The target was a Cyanovirin-N domain-containing protein from Pseudogymnoascus.

Target sequence: MHLTSLIPLMLLSLVTEVAADSGYGSSCNSISYYNARDGGKVIFANCRMNSGIYRVGTEINPDSCFANDNGILAARLWGRYSGSCSDVYLSGTVLHAKCKNAAGGTVSTSIDTNNYMGNSDGFMTCFGQRGLP

Starting minibinder sequence: MEELKKVVEEMLKKPTKKTAEKKLKLYEEINELLQQQPIEFVNKILDDLSKSKLALFQFQITGDEKYVEEYRKHLRNVLKAIKEEMKK

The two are predicted to dock like this:
Amino acid sequence: MHLTSLIPLMLLSLVTEVAADSGYGSSCNSISYYNARDGGKVIFANCRMNSGIYRVGTEINPDSCFANDNGILAARLWGRYSGSCSDVYLSGTVLHAKCKNAAGGTVSTSIDTNNYMGNSDGFMTCFGQRGLP
Amino acid sequence: MEELKKVVEEMLKKPTKKTAEKKLKLYEEINELLQQQPIEFVNKILDDLSKSKLALFQFQITGDEKYVEEYRKHLRNVLKAIKEEMKK
Repeated sequence: MHLTSLIPLMLLSLVTEVAADSGYGSSCNSISYYNARDGGKVIFANCRMNSGIYRVGTEINPDSCFANDNGILAARLWGRYSGSCSDVYLSGTVLHAKCKNAAGGTVSTSIDTNNYMGNSDGFMTCFGQRGLP
Repeated sequence: MEELKKVVEEMLKKPTKKTAEKKLKLYEEINELLQQQPIEFVNKILDDLSKSKLALFQFQITGDEKYVEEYRKHLRNVLKAIKEEMKK
């Protein structure tokens, strides 16, 4: 019980920052999607730093950004969509997948990651979370 | 520019499964060194650097030697551009 009171305060802070991340597609290039060594998924890009120079080959795990909501991709911090979606690919900034729904079926769905991911000094972001260099 | 050349020359040594992760970490040092370089030069080598990193990552995942060849091809292009810039 001693640690539970800290979580609500941090969640309130994160909610306000979540509304701000978008537009990475205009300042990142060579945006691609592939499997990481640990079996996770990665969006890979070169993203423009505040200096105007691109940060080469930055990464973010989109499981931190997107969820499967009953067969529909939706933006959600730590959503871990890849655990219940298959046939995933990125076309431009649009993430496509086939996701399981509550009825046990599979639904084709997509989400434009440009609406939910930003660029902070050459790092891709979602919900205030920063990717790797 | 000399430090950037030295890092790229080290990275050109053939990667193995054991050394691939250490070579991937050198891209962090590359990004820091690029902050000190003219933006026009950085833009010239950006594509080759990006493709080399992706190839090395794919080698780490698959073990497929074709990715070693892709990695080294792109890094040779980067090294060539560095040497040309140093003559200016």

All structures and outcomes described here were computed predictions, and none was measured experimentally.

## Variant 1: L34→F

We begin with L34→F, which left predicted binding about the same. In the binder's second helix, L34 only grazed target I53 and V56, whereas the larger phenylalanine rested against both. Elsewhere, binder F57 gained contact with target F44 and E59, but binder Q35 lost contact with target M49. The changes may have offset one another, and the starting sequence remained the working design.

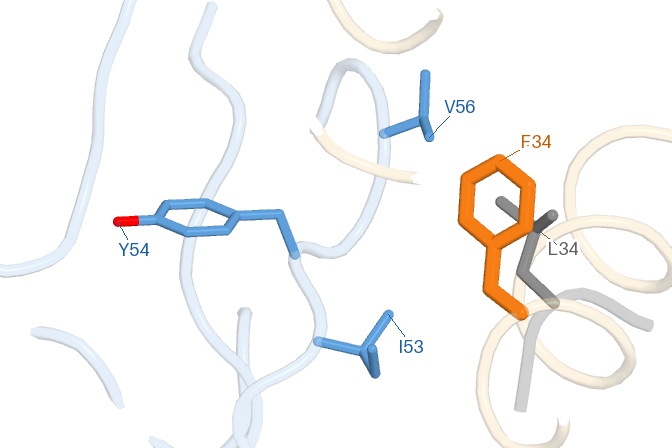
L34→F beside target I53, Y54 and V56, with the old side chain in gray, the new one in orange and target residues in blue. In every panel, a dashed line is a polar contact in that particular model; the discussion ignores those that don't recur across predictions.

## Variant 2: L46→N

Once L46→N was in place, the binder was predicted to hold the target more loosely. The leucine, in the third helix, had lain against target N46, Y54 and V56, while the variant could not be positioned reliably. A polar amide probably suited this partly hydrophobic patch less well, and leucine was kept.

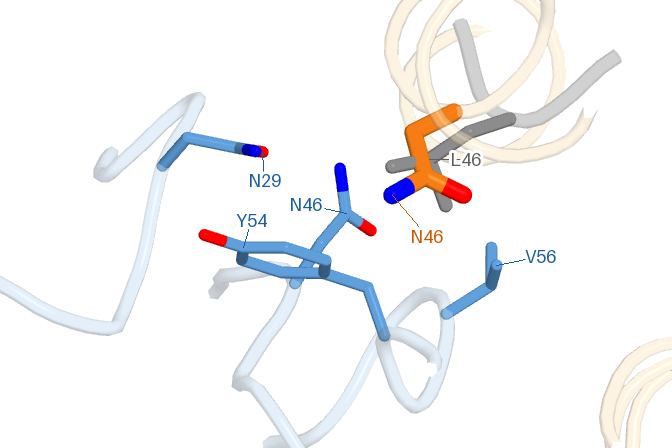
L46→N with target N29, N46, Y54 and V56.

## Variant 3: N31→Y

As far as predicted binding went, N31→Y was detrimental. From the second helix, N31 had contacted target R55 and hydrogen-bonded to the backbone of target V56. The variant gave no dependable binding geometry, perhaps because tyrosine was too long to preserve that bond, and it was set aside.

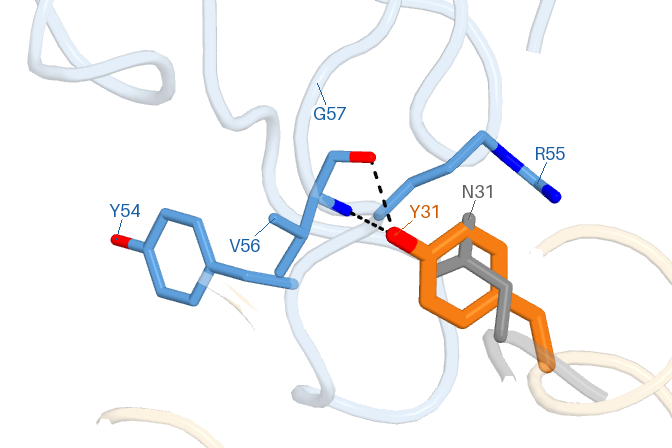
N31→Y with target Y54, R55, V56 and G57.

## Variant 4: Q37→L

When Q37→L was made, the binder was predicted to bind better. This position, in the loop between the second and third helices, only brushed target I53 with either side chain, and binder L46 lost its contact with target V56. The contacts therefore did not explain the gain. The swap entered the working design.

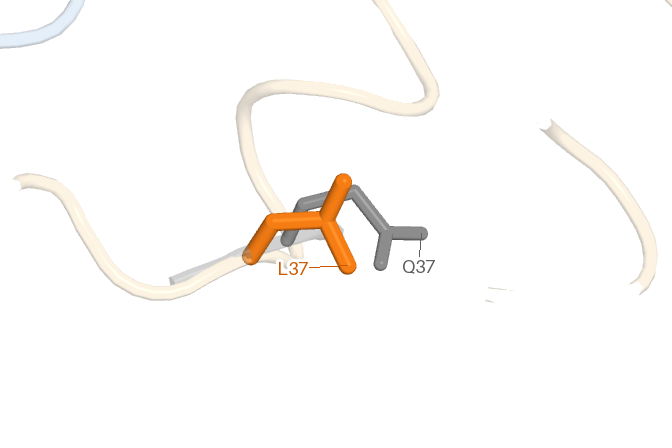
Q37→L, with no target residue near enough to be drawn.

## Variant 5: K53→I

Our calculations indicated that K53→I strongly disfavored complex formation. In the third helix, K53 had lain against target F44 and G57 and hydrogen-bonded to the target backbone at G57 and P133. Isoleucine has neither lysine's reach nor its amino group, which may explain why no reliable complex emerged. Lysine was retained.

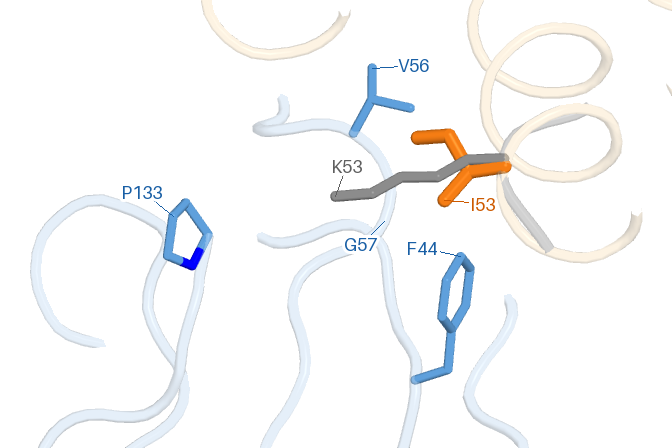
K53→I laid onto the earlier design's pose, with target F44, V56, G57 and P133.

## Variant 6: N31→D

We turn to N31→D, which greatly helped predicted binding. Aspartate, close to asparagine in shape, preserved the contact with target R55 and the hydrogen bond to the backbone of target V56. Binder Q35 gained a hydrogen bond to target S51 and contact with target I53, while binder K53 gained a hydrogen bond to the V56 backbone. A negative charge beside R55 plausibly helped, although no salt bridge was modelled at this stage. The swap joined Q37→L in the working design.

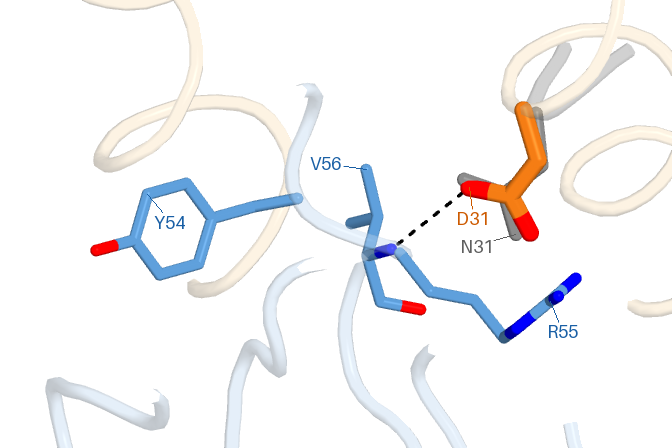
N31→D with target Y54, R55 and V56.

## Variant 7: N43→L

With N43→L introduced, the binder was expected to hold the target far more loosely. N43, in the third helix, had made only glancing contact with target Y54, yet the variant could not be placed with confidence. So light a contact did not account for so large a loss. The swap was dropped.

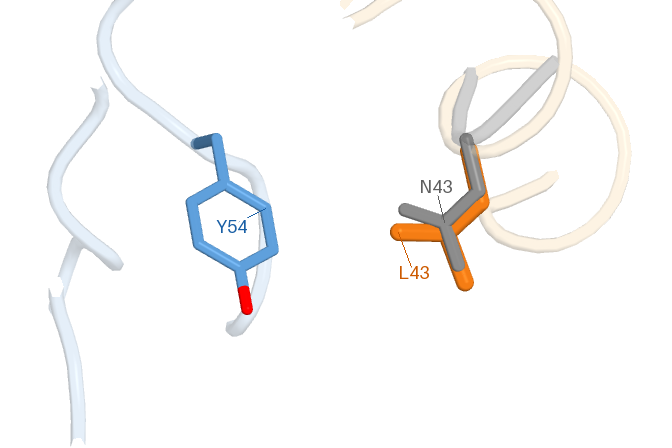
N43→L with target Y54.

## Variant 8: K53→W

For modelled binding, K53→W was highly detrimental. In the working design, the lysine touched target F44 and G57 and hydrogen-bonded to the target backbone at V56 and G57. Tryptophan yielded no trustworthy arrangement and was rejected. Its rigid ring presumably could not reach those backbone groups as a flexible amine did.

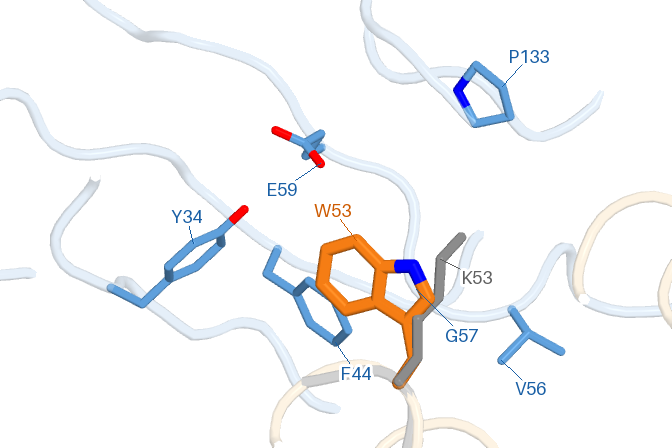
K53→W laid onto the earlier design's pose, with target Y34, F44, V56, G57, E59 and P133.

## Variant 9: Q35→Y

When Q35→Y was made, predicted binding became far worse. The glutamine, in the second helix, had nestled among target M49, S51 and I53 and hydrogen-bonded to S51. The variant's placement was uncertain, but an aromatic ring may have been too bulky for this site. Glutamine stayed.

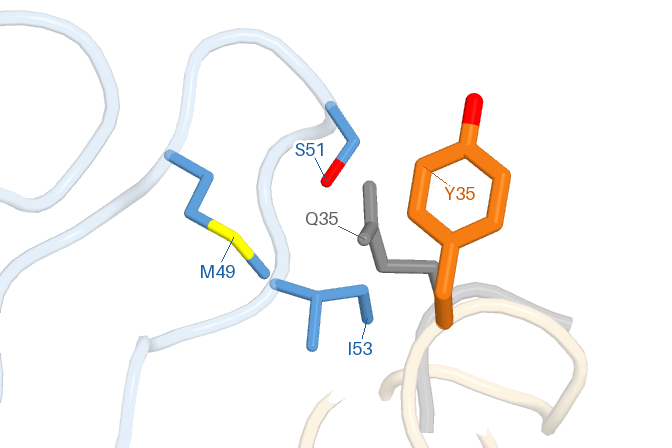
Q35→Y with target M49, S51 and I53.

## Variant 10: K53→M

The calculations indicated that K53→M weighed heavily against complex formation, and no dependable structure was obtained. Methionine resembles lysine's flexible stem and might have covered target F44, but its side chain cannot donate hydrogen bonds to the backbone of target V56 and G57. Together with isoleucine and tryptophan, it pointed to a need for the charged amino group. The working design kept K53.

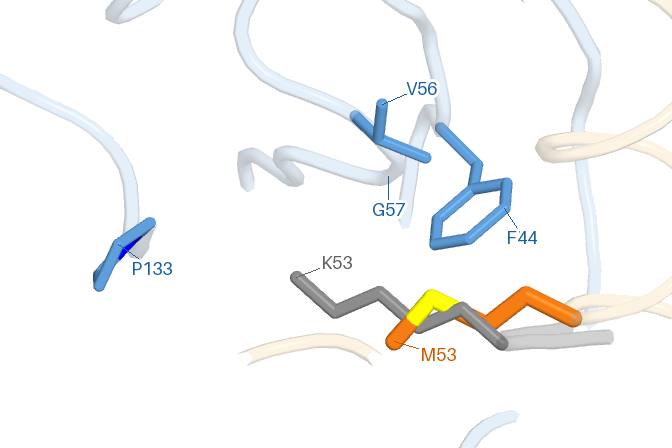
K53→M with target F44, V56, G57 and P133.

## Variant 11: Q60→K

Consider Q60→K, which hurt predicted binding. Q60, in the third helix, had skimmed target R37, whereas lysine made no persistent target contact. Binder Q58 gained contact with target Y34, but binder I61 lost both its packing against R37 and the hydrogen bond from its own backbone to that residue. Repulsion between lysine and arginine was a plausible cause, and the swap was discarded.

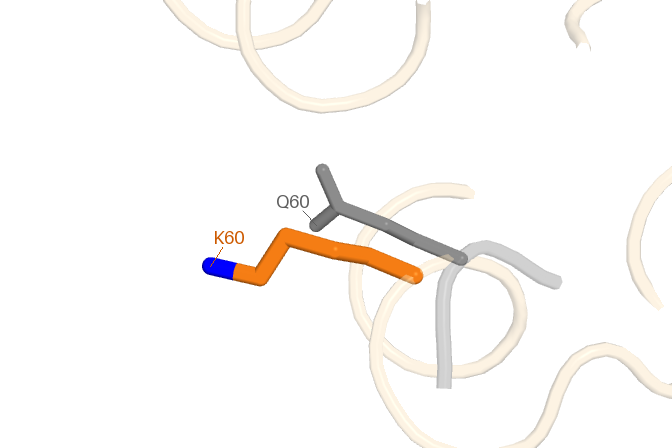
Q60→K, with no target residue near enough to be drawn.

## Variant 12: L46→S

Once L46→S was in place, the binder was predicted to bind far more loosely. Leucine had rested on target N46 and Y54 in the working design, and the serine variant found no well-defined fit. As with asparagine, lost hydrophobic surface was the likely reason, so leucine remained.

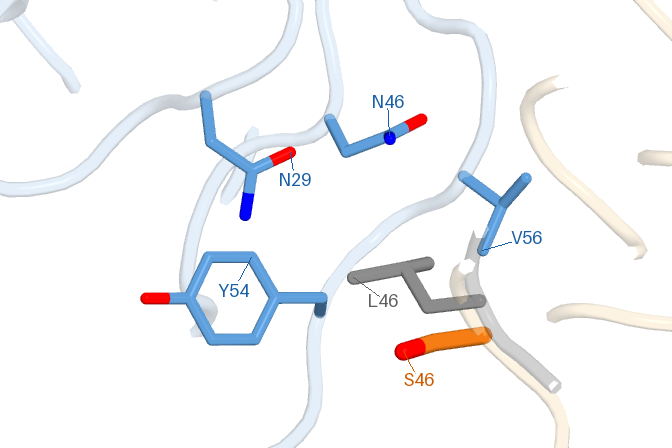
L46→S with target N29, N46, Y54 and V56.

## Variant 13: L46→K

As far as computed binding went, L46→K was severely detrimental. Leucine's packing against target N46 and Y54 gave way to a complex that could not be modelled reliably. Since lysine is long, size alone seemed not to explain the losses here, whereas all three replacements had put a polar or charged group in place of a nonpolar one. The swap was not kept.

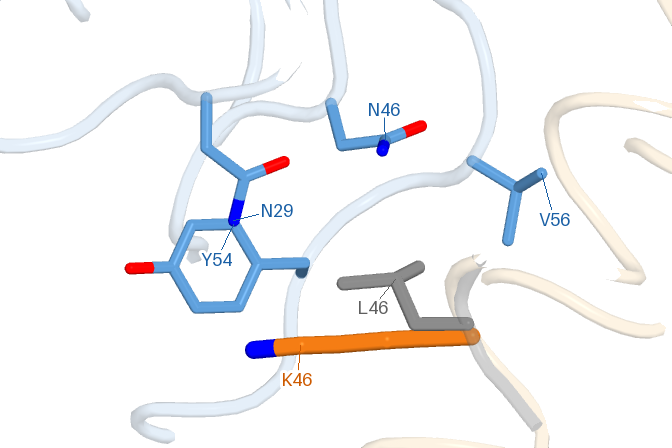
L46→K laid onto the earlier design's pose, with target N29, N46, Y54 and V56.

## Variant 14: N43→F

When N43→F was made, the binder was expected to bind far worse. Asparagine had scarcely met target Y54, and phenylalanine, like leucine, left the complex poorly defined. The position may prefer a small or polar residue, although the contacts did not show why. Asparagine was retained.

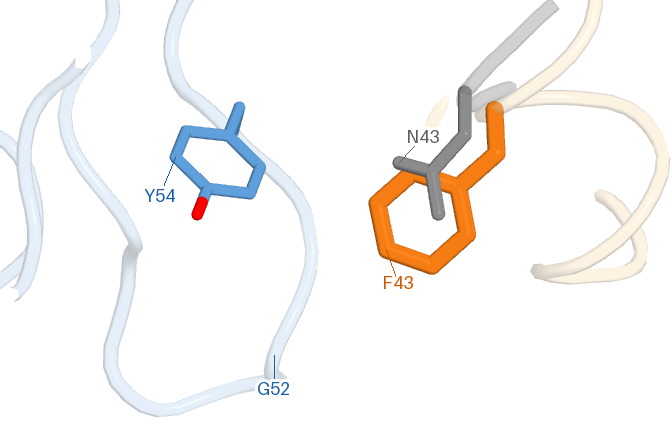
N43→F with target G52 and Y54.

## Variant 15: F57→R

Our calculations indicated that F57→R favored complex formation. F57, in the third helix, had leaned on target Y34. Arginine kept that contact, added a hydrogen bond to Y34, and lay against target E59 in a salt bridge. Binder D31 also gained a salt bridge with target R55. Arginine's long stem and charged tip seemed to suit a site with both aromatic and acidic character, and the swap was carried into the working design.

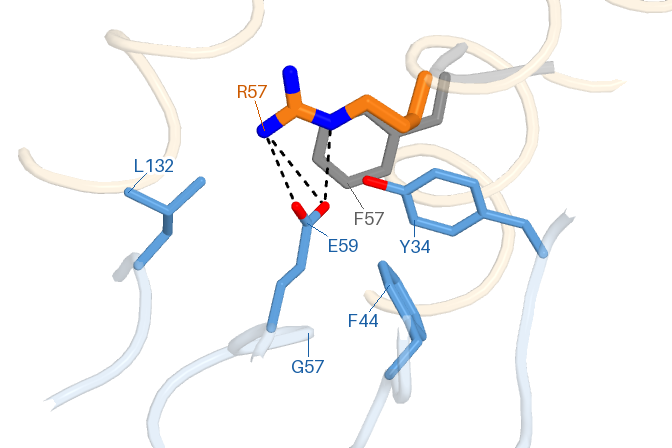
F57→R with target Y34, F44, G57, E59 and L132.

## Variant 16: Q35→E

We turn to Q35→E, which made little difference to predicted binding. Glutamate reproduced glutamine's contacts with target M49, S51 and I53, including the hydrogen bond to S51. Set beside the tyrosine result, this suggested that shape and hydrogen bonding mattered more here than charge. The working design was left as it stood.

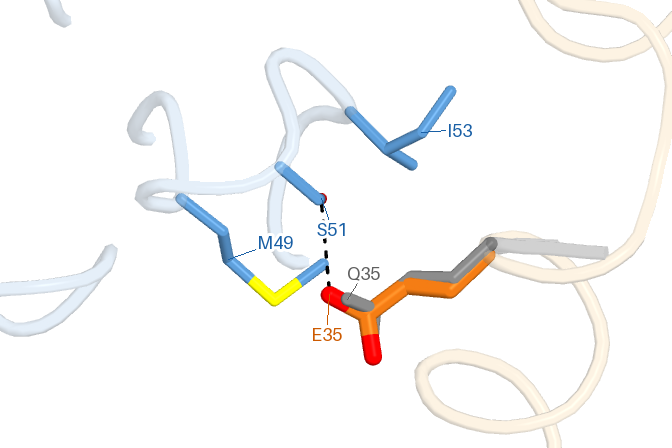
Q35→E with target M49, S51 and I53.

## The resulting design and the target's preferences

The best design overall carried Q37→L, N31→D and F57→R. It was predicted to bind far better than the starting design, and its interface was modelled with confidence.

Final sequence: MEELKKVVEEMLKKPTKKTAEKKLKLYEEIDELLQQLPIEFVNKILDDLSKSKLALRQFQITGDEKYVEEYRKHLRNVLKAIKEEMKK

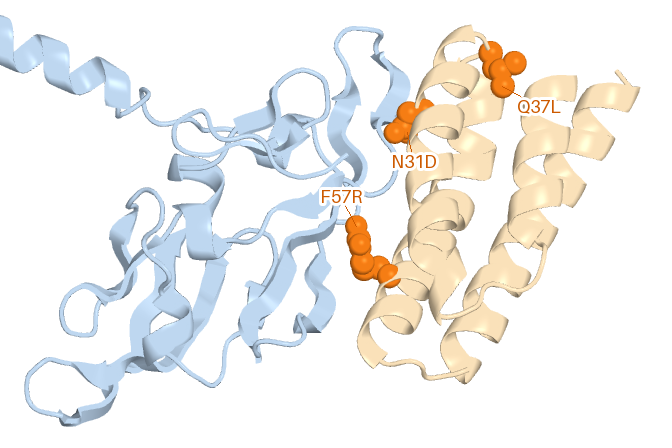
The whole final complex, with the target in pale blue, the binder in pale orange and the side chains that differ from the start as orange spheres.

The predictions favored a binder whose second and third helices combined hydrophobic packing with well-placed polar groups. Binder I39 and V42 covered target I53, binder L46 met target N46 and Y54, binder L49 met target V56, and binder L54 met target Y34 and F44. Binder S50 hydrogen-bonded to target N46, binder E28 touched target P133, and binder I61 rested on target Y34 and R37. Of these binder positions only 46 was varied, and there nonpolar leucine was preferred.

Among the binder's polar positions, the predictions favored lysine at 53 to bond with the target backbone, a short acidic residue at 31 beside target R55, and arginine at 57 to engage target Y34 and E59. Glutamine and glutamate served about equally at 35, facing target S51. Leucine at 37 and asparagine at 43 were also preferred, for reasons the contacts left unclear.

The changes to avoid in the binder, by these predictions, were polar or charged residues at 46, loss of the amino group at 53, tyrosine at 31 or 35, bulky hydrophobic residues at 43, and lysine at 60 near target R37.